# Replacements in a minibinder against CysO-cysteine peptidase

Target, CysO-cysteine peptidase: MSDAEGPAAGATRPLEIPRAHCEAMIAHCRAESPLECCGLLGGRSPRVSAFFALPNVAAQGETRYEADPIAVIEAARTLREEGKEILAIYHSHPRWQAIPSRTDLELNYWGEMPRIIVSLLSEPPEIRAWRLDPESFEELPWTLIESDG

Starting binder, 71 residues: MSEEEFEKKSFKKILELVEDDEEFRKEVADDFSEYLKKQIKHADEELKIMYEIIDKVFKKVLKYLDEKKRR

The target site centres on a helix bearing nonpolar Pro69, Ile70, Ile73 and Ala76, bordered by charged Glu74, Arg77 and Arg80. Nearby target loops supply Val57, Arg64, Glu66 and Tyr109. The binder meets this surface with three helices.

All structures and outcomes here are computed predictions, with no experiment behind them. Each step alters the working design, the best binder so far, and is compared with it.

## F32D+L47K

What happens when binder Phe32 and Leu47 become charged?

Prediction: The variant ranks far worse and is dropped. Phe32 originally rests on target Pro69 and Ile73, and Leu47 on target Val57 and Glu66. The variant cannot be placed reliably, so its contacts are unknown, but burying charges against nonpolar surface is probably costly.

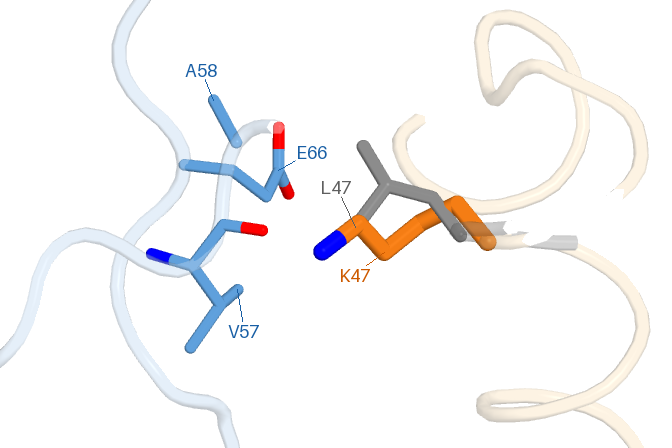
L47K is overlaid on the earlier pose, with the old side chain gray, the new one orange, and target Val57, Ala58 and Glu66 blue. Throughout, dashed lines are the polar contacts of just the one model drawn; some don't hold up in repeat predictions, and the text doesn't count them.

## K13L+D20N+E23D+F32M

How does the binder fare with three charged residues altered and methionine at 32?

Prediction: The set is expected to weaken binding and is not kept. Binder Lys13, Asp20 and Glu23 form salt bridges with target Glu74, Arg77 and Arg80, respectively. All three disappear, a likely cost, although Leu13 reaches target Ile70 and Met32 keeps the phenylalanine's partners.

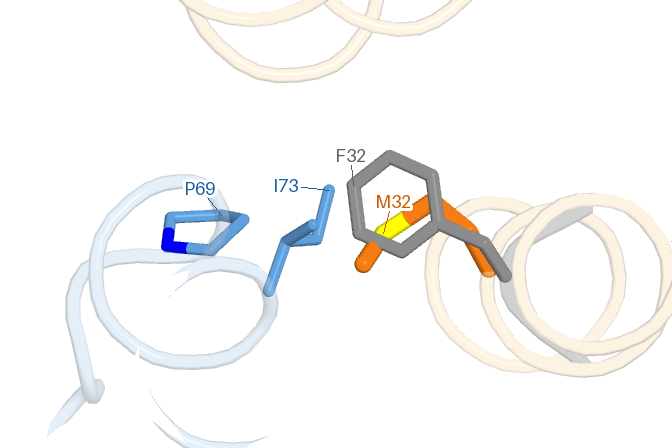
F32M appears beside target Pro69 and Ile73.

## Q39M+M50R

What follows from methionine at 39 in helix 2 and arginine at 50 in helix 3?

Prediction: The pair ranks better and enters the working design. Met39 gives up glutamine's hydrogen bond to target Glu66, keeps Tyr109 and adds Pro69. Arg50 loses methionine's hold on target Val57 and Pro69, while binder Leu36 and His42 gain target Pro69 and Leu107, respectively. Broader packing along helix 2 may outweigh the losses.

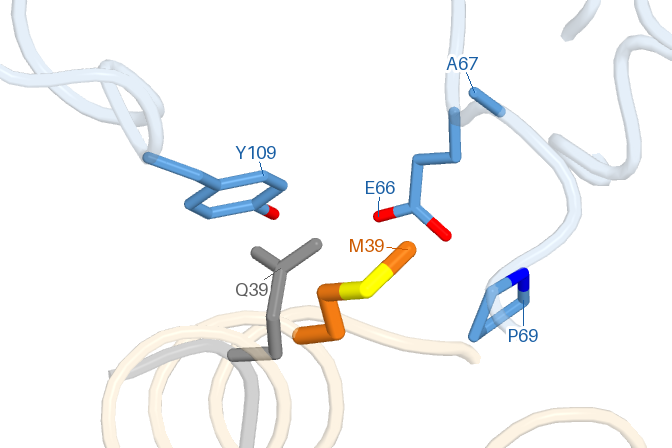
Q39M is shown with target Glu66, Ala67, Pro69 and Tyr109.

## E27K+Y51P

What if binder position 27 reverses charge and Tyr51 becomes proline?

Prediction: This is predicted to be severely damaging and is discarded. In the working design, Glu27 pairs with target Arg80, and Tyr51 hydrogen-bonds to target Glu66 and touches Pro69. No dependable pose emerges afterward. Lysine could repel the arginine, and proline could disrupt helix 3.

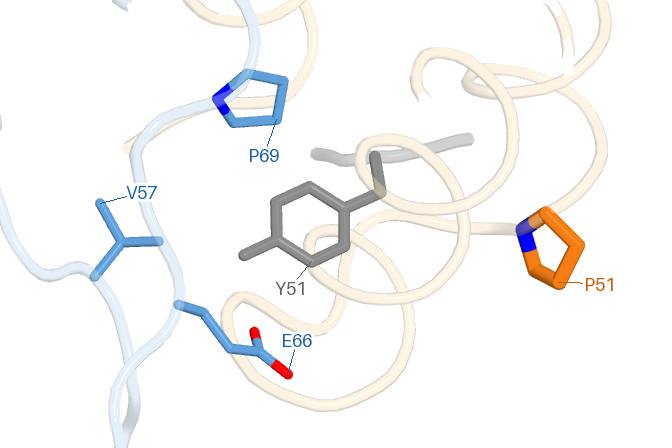
Y51P is superimposed on the earlier pose near target Val57, Glu66 and Pro69.

## E19K+Y51L

What about leucine at binder position 51, with lysine at 19?

Prediction: These replacements are predicted to improve binding and are carried forward. Leu51 stays against target Pro69 without tyrosine's hydrogen bond to Glu66, so that bond seems dispensable when a helix-friendly nonpolar residue takes over. Position 19 has no lasting contact in either form, and the contacts leave the gain unexplained.

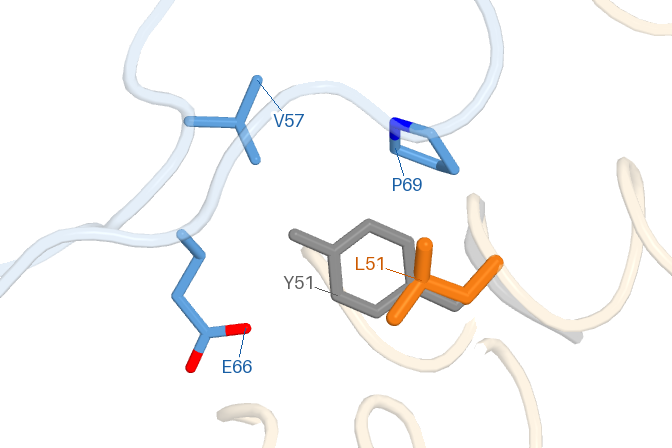
Y51L appears with target Val57, Glu66 and Pro69.

## M39L+H42T

How do two branched side chains fare in the binder's second helix?

Prediction: They rank worse, so Met39 and His42 stay. Leu39 keeps target Tyr109 but loses Glu66 and Pro69. Thr42 retains target Leu107 and adds a hydrogen bond to Tyr109, while binder Asp21 stops packing against target Arg80. The new bond apparently cannot offset the other changes.

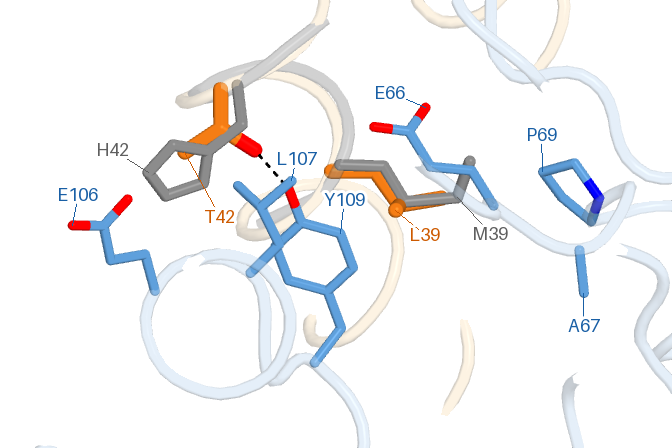
M39L+H42T is drawn with target Glu66, Ala67, Pro69, Glu106, Leu107 and Tyr109.

## E23N+F24Y+V28I+F32M

What do four conservative replacements in helix 2 do?

Prediction: Together they are predicted to impair binding and are set aside. Binder Asn23 loses glutamate's salt bridge to target Arg80, a plausible cost. Tyr24, Ile28 and Met32 keep their predecessors' partners, and Tyr24 even adds hydrogen bonds to the target backbone at Ile73 and Arg77.

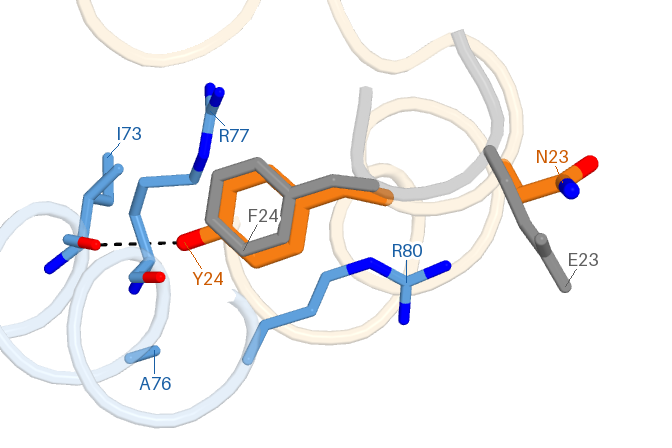
E23N+F24Y is shown beside target Ile73, Ala76, Arg77 and Arg80.

## I14V+L17P

What happens with valine and proline in the binder's first helix?

Prediction: The result ranks worse, and the working design stands. Val14 still meets target Ile70. Pro17 keeps target Ile73 and Arg77 but loses Glu74, which also loses its salt bridge to binder Lys13. Proline lacks a backbone amide hydrogen and may distort the helix.

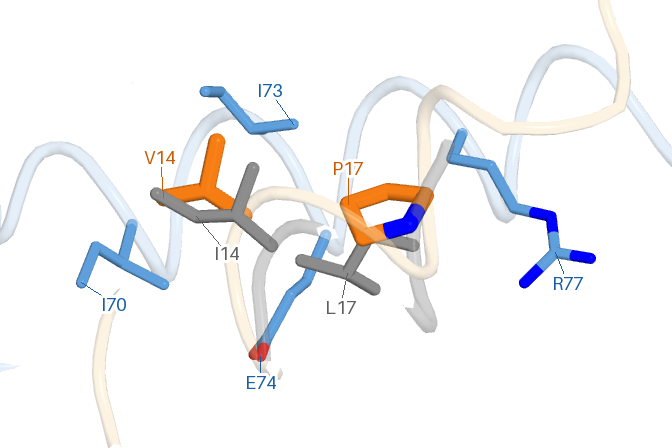
I14V+L17P appears with target Ile70, Ile73, Glu74 and Arg77.

## K13R+D21V

How does arginine at binder position 13 combine with valine in the first loop?

Prediction: Binding is predicted to weaken greatly, and neither is kept. Arg13 preserves the salt bridge to target Glu74, adds one to Asp68 and touches Ile70. Val21, however, forfeits aspartate's salt bridge to target Arg80 and only grazes it, suggesting that this loop charge matters.

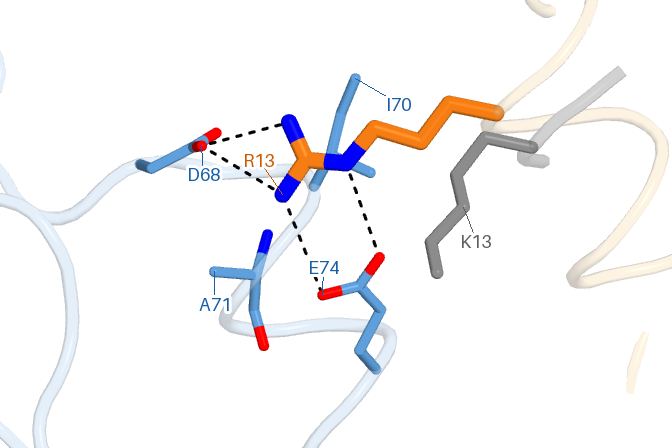
K13R is drawn with target Asp68, Ile70, Ala71 and Glu74.

## V18L+F32M+E45P+Y64D

What comes of replacements spread over all three binder helices?

Prediction: The combination is predicted to be advantageous and becomes the working design. Like their predecessors, Leu18 only brushes target Ile73, Met32 covers target Pro69 and Ile73, and Pro45 and Asp64 make no consistent contact.

Elsewhere, binder His42 gains a backbone hydrogen bond with target Arg64. Binder Ile54 reaches target Pro69, and binder Phe58 meets target Ile73 as binder Val28 leaves it. The helices may settle differently, but no single replacement can take the credit.

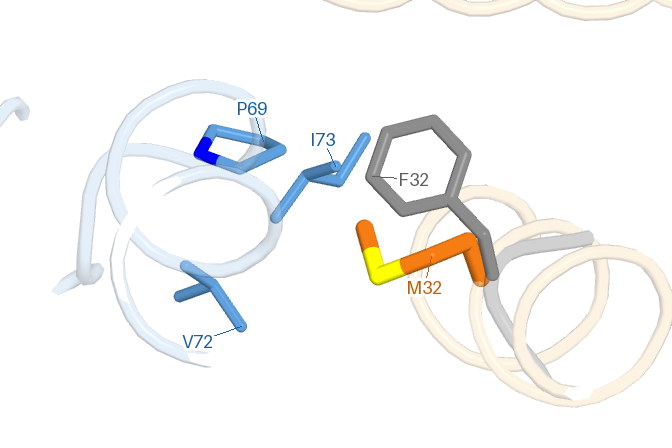
F32M is shown against target Pro69, Val72 and Ile73.

## K13H+D21E

What if binder Lys13 becomes histidine and Asp21 lengthens to glutamate?

Prediction: This pair ranks worse and is left behind. His13 still touches target Ile70, but a hydrogen bond replaces the salt bridge to Glu74. Glu21 keeps aspartate's contacts with target Arg80, so the reduced charge at 13 is a possible cause.

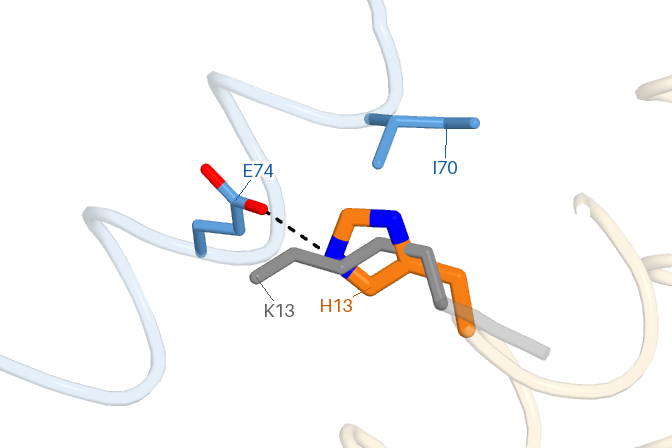
K13H appears beside target Ile70 and Glu74.

## L18Y+Y35I

How does the binder respond to tyrosine at 18 and isoleucine at 35?

Prediction: It ranks far worse, and both are rejected. Tyr35 hydrogen-bonds to the backbone of target Ala67 and lies against Pro69, Tyr109 and Trp110. Ile35 retains only the last two, probably for want of reach and a hydroxyl. Tyr18, like leucine, hardly meets the target.

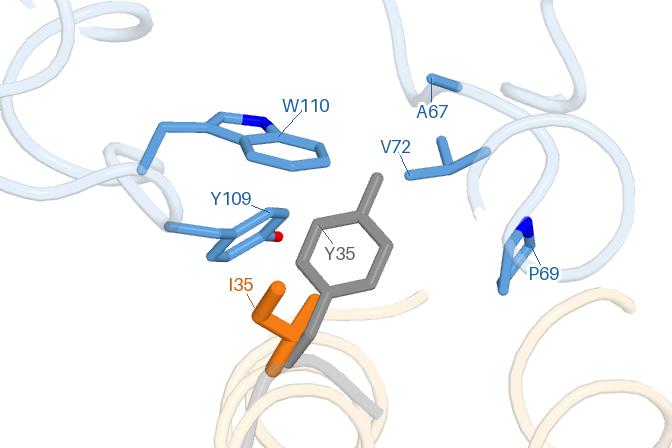
Y35I is drawn with target Ala67, Pro69, Val72, Tyr109 and Trp110.

## I14M+M32I

What if binder positions 14 and 32 exchange side chains?

Prediction: The swap is predicted to be tolerated, ranking about level, and is not adopted. Met14 adds target Ile73 to the existing Ile70 contact, while Ile32 keeps target Ile73 and loses Pro69. The nonpolar gain and loss may cancel.

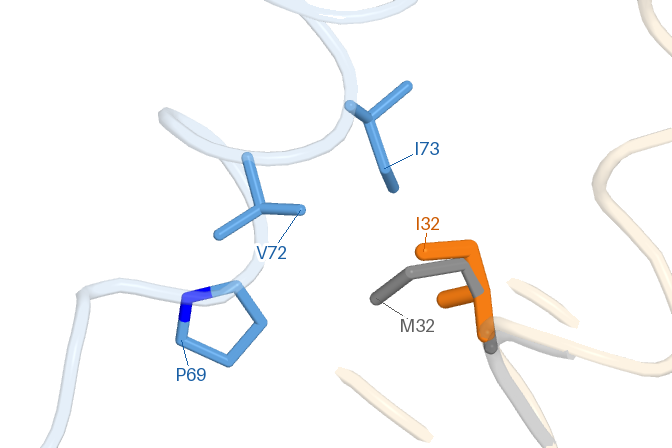
M32I appears with target Pro69, Val72 and Ile73.

## K13R+F24L

What does leucine at binder position 24 do alongside arginine at 13?

Prediction: The pair is predicted to impair binding sharply and is dropped. Phe24 spans target Ile73, Ala76, Arg77 and Arg80, whereas Leu24 reaches only Arg77. Binder His42 also loses its bond to target Arg64. Arg13 keeps lysine's partners, making the missing ring the likelier cause.

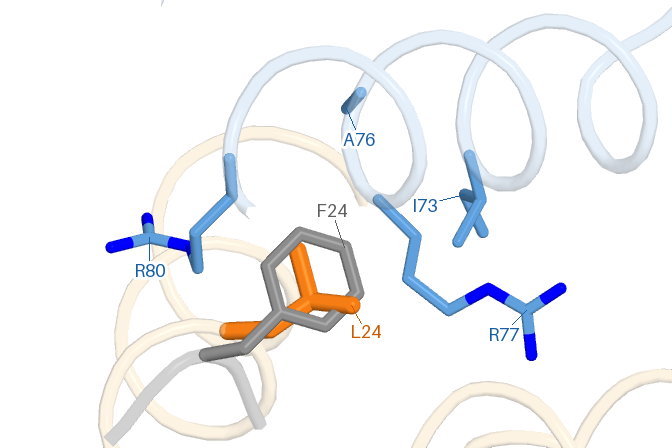
F24L is shown with target Ile73, Ala76, Arg77 and Arg80.

## M32F+M39L

What happens when the binder's Met32 reverts to phenylalanine and Met39 becomes leucine?

Prediction: Weaker binding is expected, so both methionines remain. The new residues keep the same partners, but binder Ile54 parts from target Pro69. Flexible methionine may fit better around that proline, though the contacts explain little.

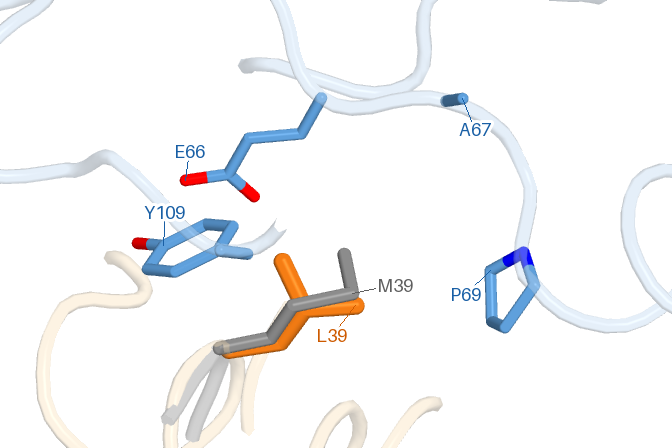
M39L appears beside target Glu66, Ala67, Pro69 and Tyr109.

## A29V+H42T

How does threonine at binder position 42 fare with valine at 29?

Prediction: The variant ranks worse and goes no further. Thr42 keeps target Leu107 and trades histidine's backbone hydrogen bond with target Arg64 for hydrogen bonds to Arg64 and Tyr109. Position 29 has no regular partner either way. Binder Ile54 loses target Pro69, hinting at disturbed packing.

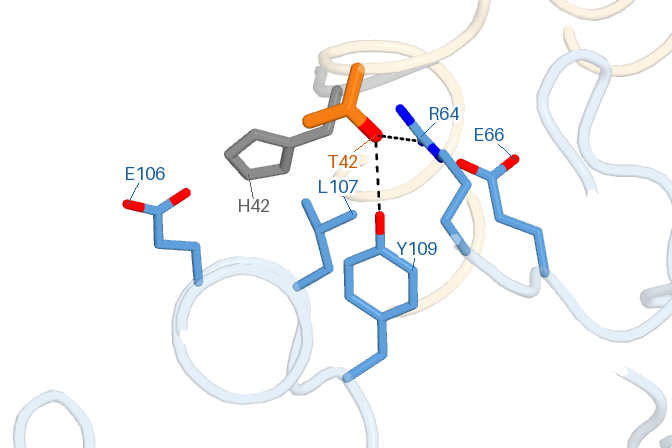
H42T is drawn with target Arg64, Glu66, Glu106, Leu107 and Tyr109.

## F24E+M39Y+D44F+I54L

What follows from replacing four binder residues that all touch the target?

Prediction: The set ranks far worse and is discarded. Beforehand, Phe24, Met39 and Ile54 all meet the target helix, and Asp44 touches target Ala59. The variant has no trustworthy placement. Exchanging the broad Phe24 ring for a charge is one plausible cause.

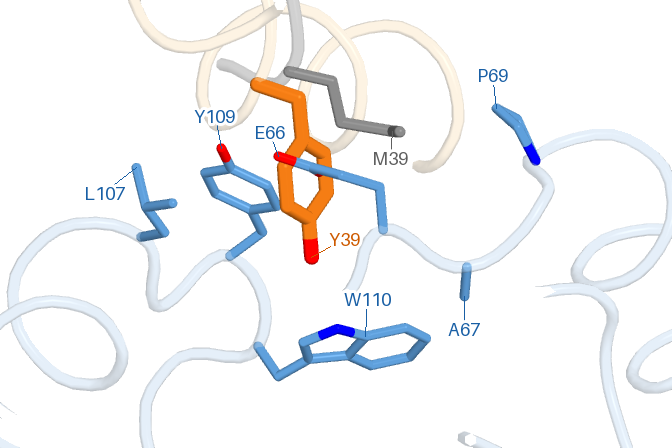
M39Y is overlaid on the earlier pose with target Glu66, Ala67, Pro69, Leu107, Tyr109 and Trp110.

## K13R+M32L+M39V+D44M

What if binder positions 32 and 39 become branched, with arginine at 13 and methionine at 44?

Prediction: This is predicted to be strongly damaging and is not retained. Leu32 loses target Pro69, and Val39 loses target Glu66 and Tyr109. Binder His42, Ile54 and Phe58 also shed contacts. Arg13 keeps lysine's partners, and Met44 adds packing and a backbone hydrogen bond with target Val57, seemingly too little to compensate.

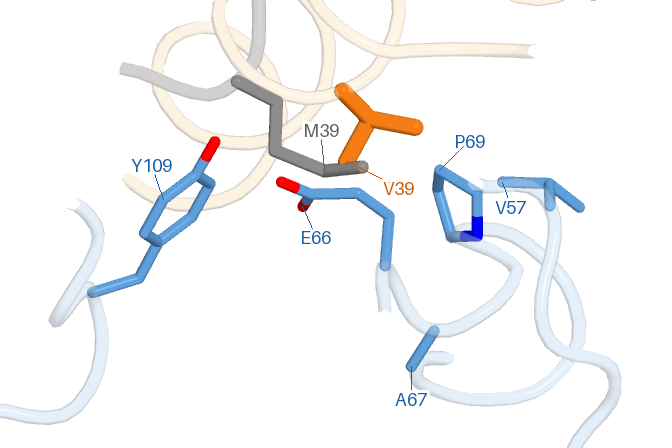
M39V is shown with target Val57, Glu66, Ala67, Pro69 and Tyr109.

## The resulting design

The best design carries Q39M+M50R, E19K+Y51L and V18L+F32M+E45P+Y64D, and ranks far better than the start.

Its sequence: MSEEEFEKKSFKKILELLKDDEEFRKEVADDMSEYLKKMIKHADPELKIRLEIIDKVFKKVLKDLDEKKRR

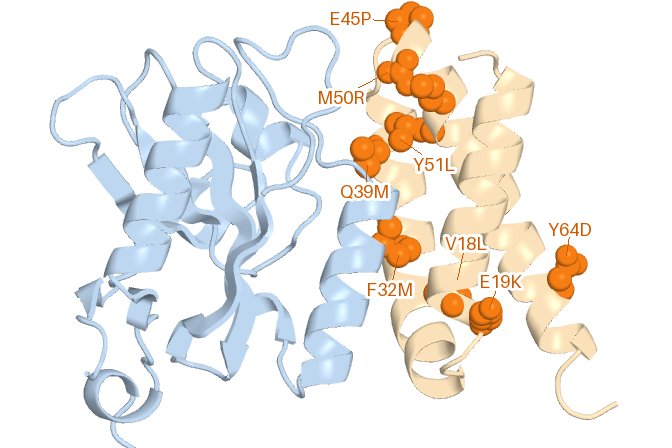
The final complex shows the target in pale blue and the binder in pale orange, with side chains that differ from the start as orange spheres.

## What does this target want from a binder?

Since replacements always come in groups, preferences at single positions are inferences. The predictions favor nonpolar cover over target Pro69, Ile70 and Ile73, supplied by binder Ile14, Leu17, Met32, Leu36, Leu51, Ile54 and Phe58. They also favor a broad ring at binder position 24, tyrosine at 35, flexible methionine at 39 and histidine at 42, the last three reaching the target's loops.

At the rim, they favor complementary charges: binder Lys13 opposite target Glu74, and binder Asp21, Glu23 and Glu27 around target Arg80.

The predictions disfavor sets that remove those salt bridges, put charge at binder position 24 or 32, or place proline at 17 or 51, although proline at 45, where helix 3 begins, is accepted. Extra hydrogen bonds appear in several lower-ranked variants, so they seem a poor trade for established packing and charge pairs.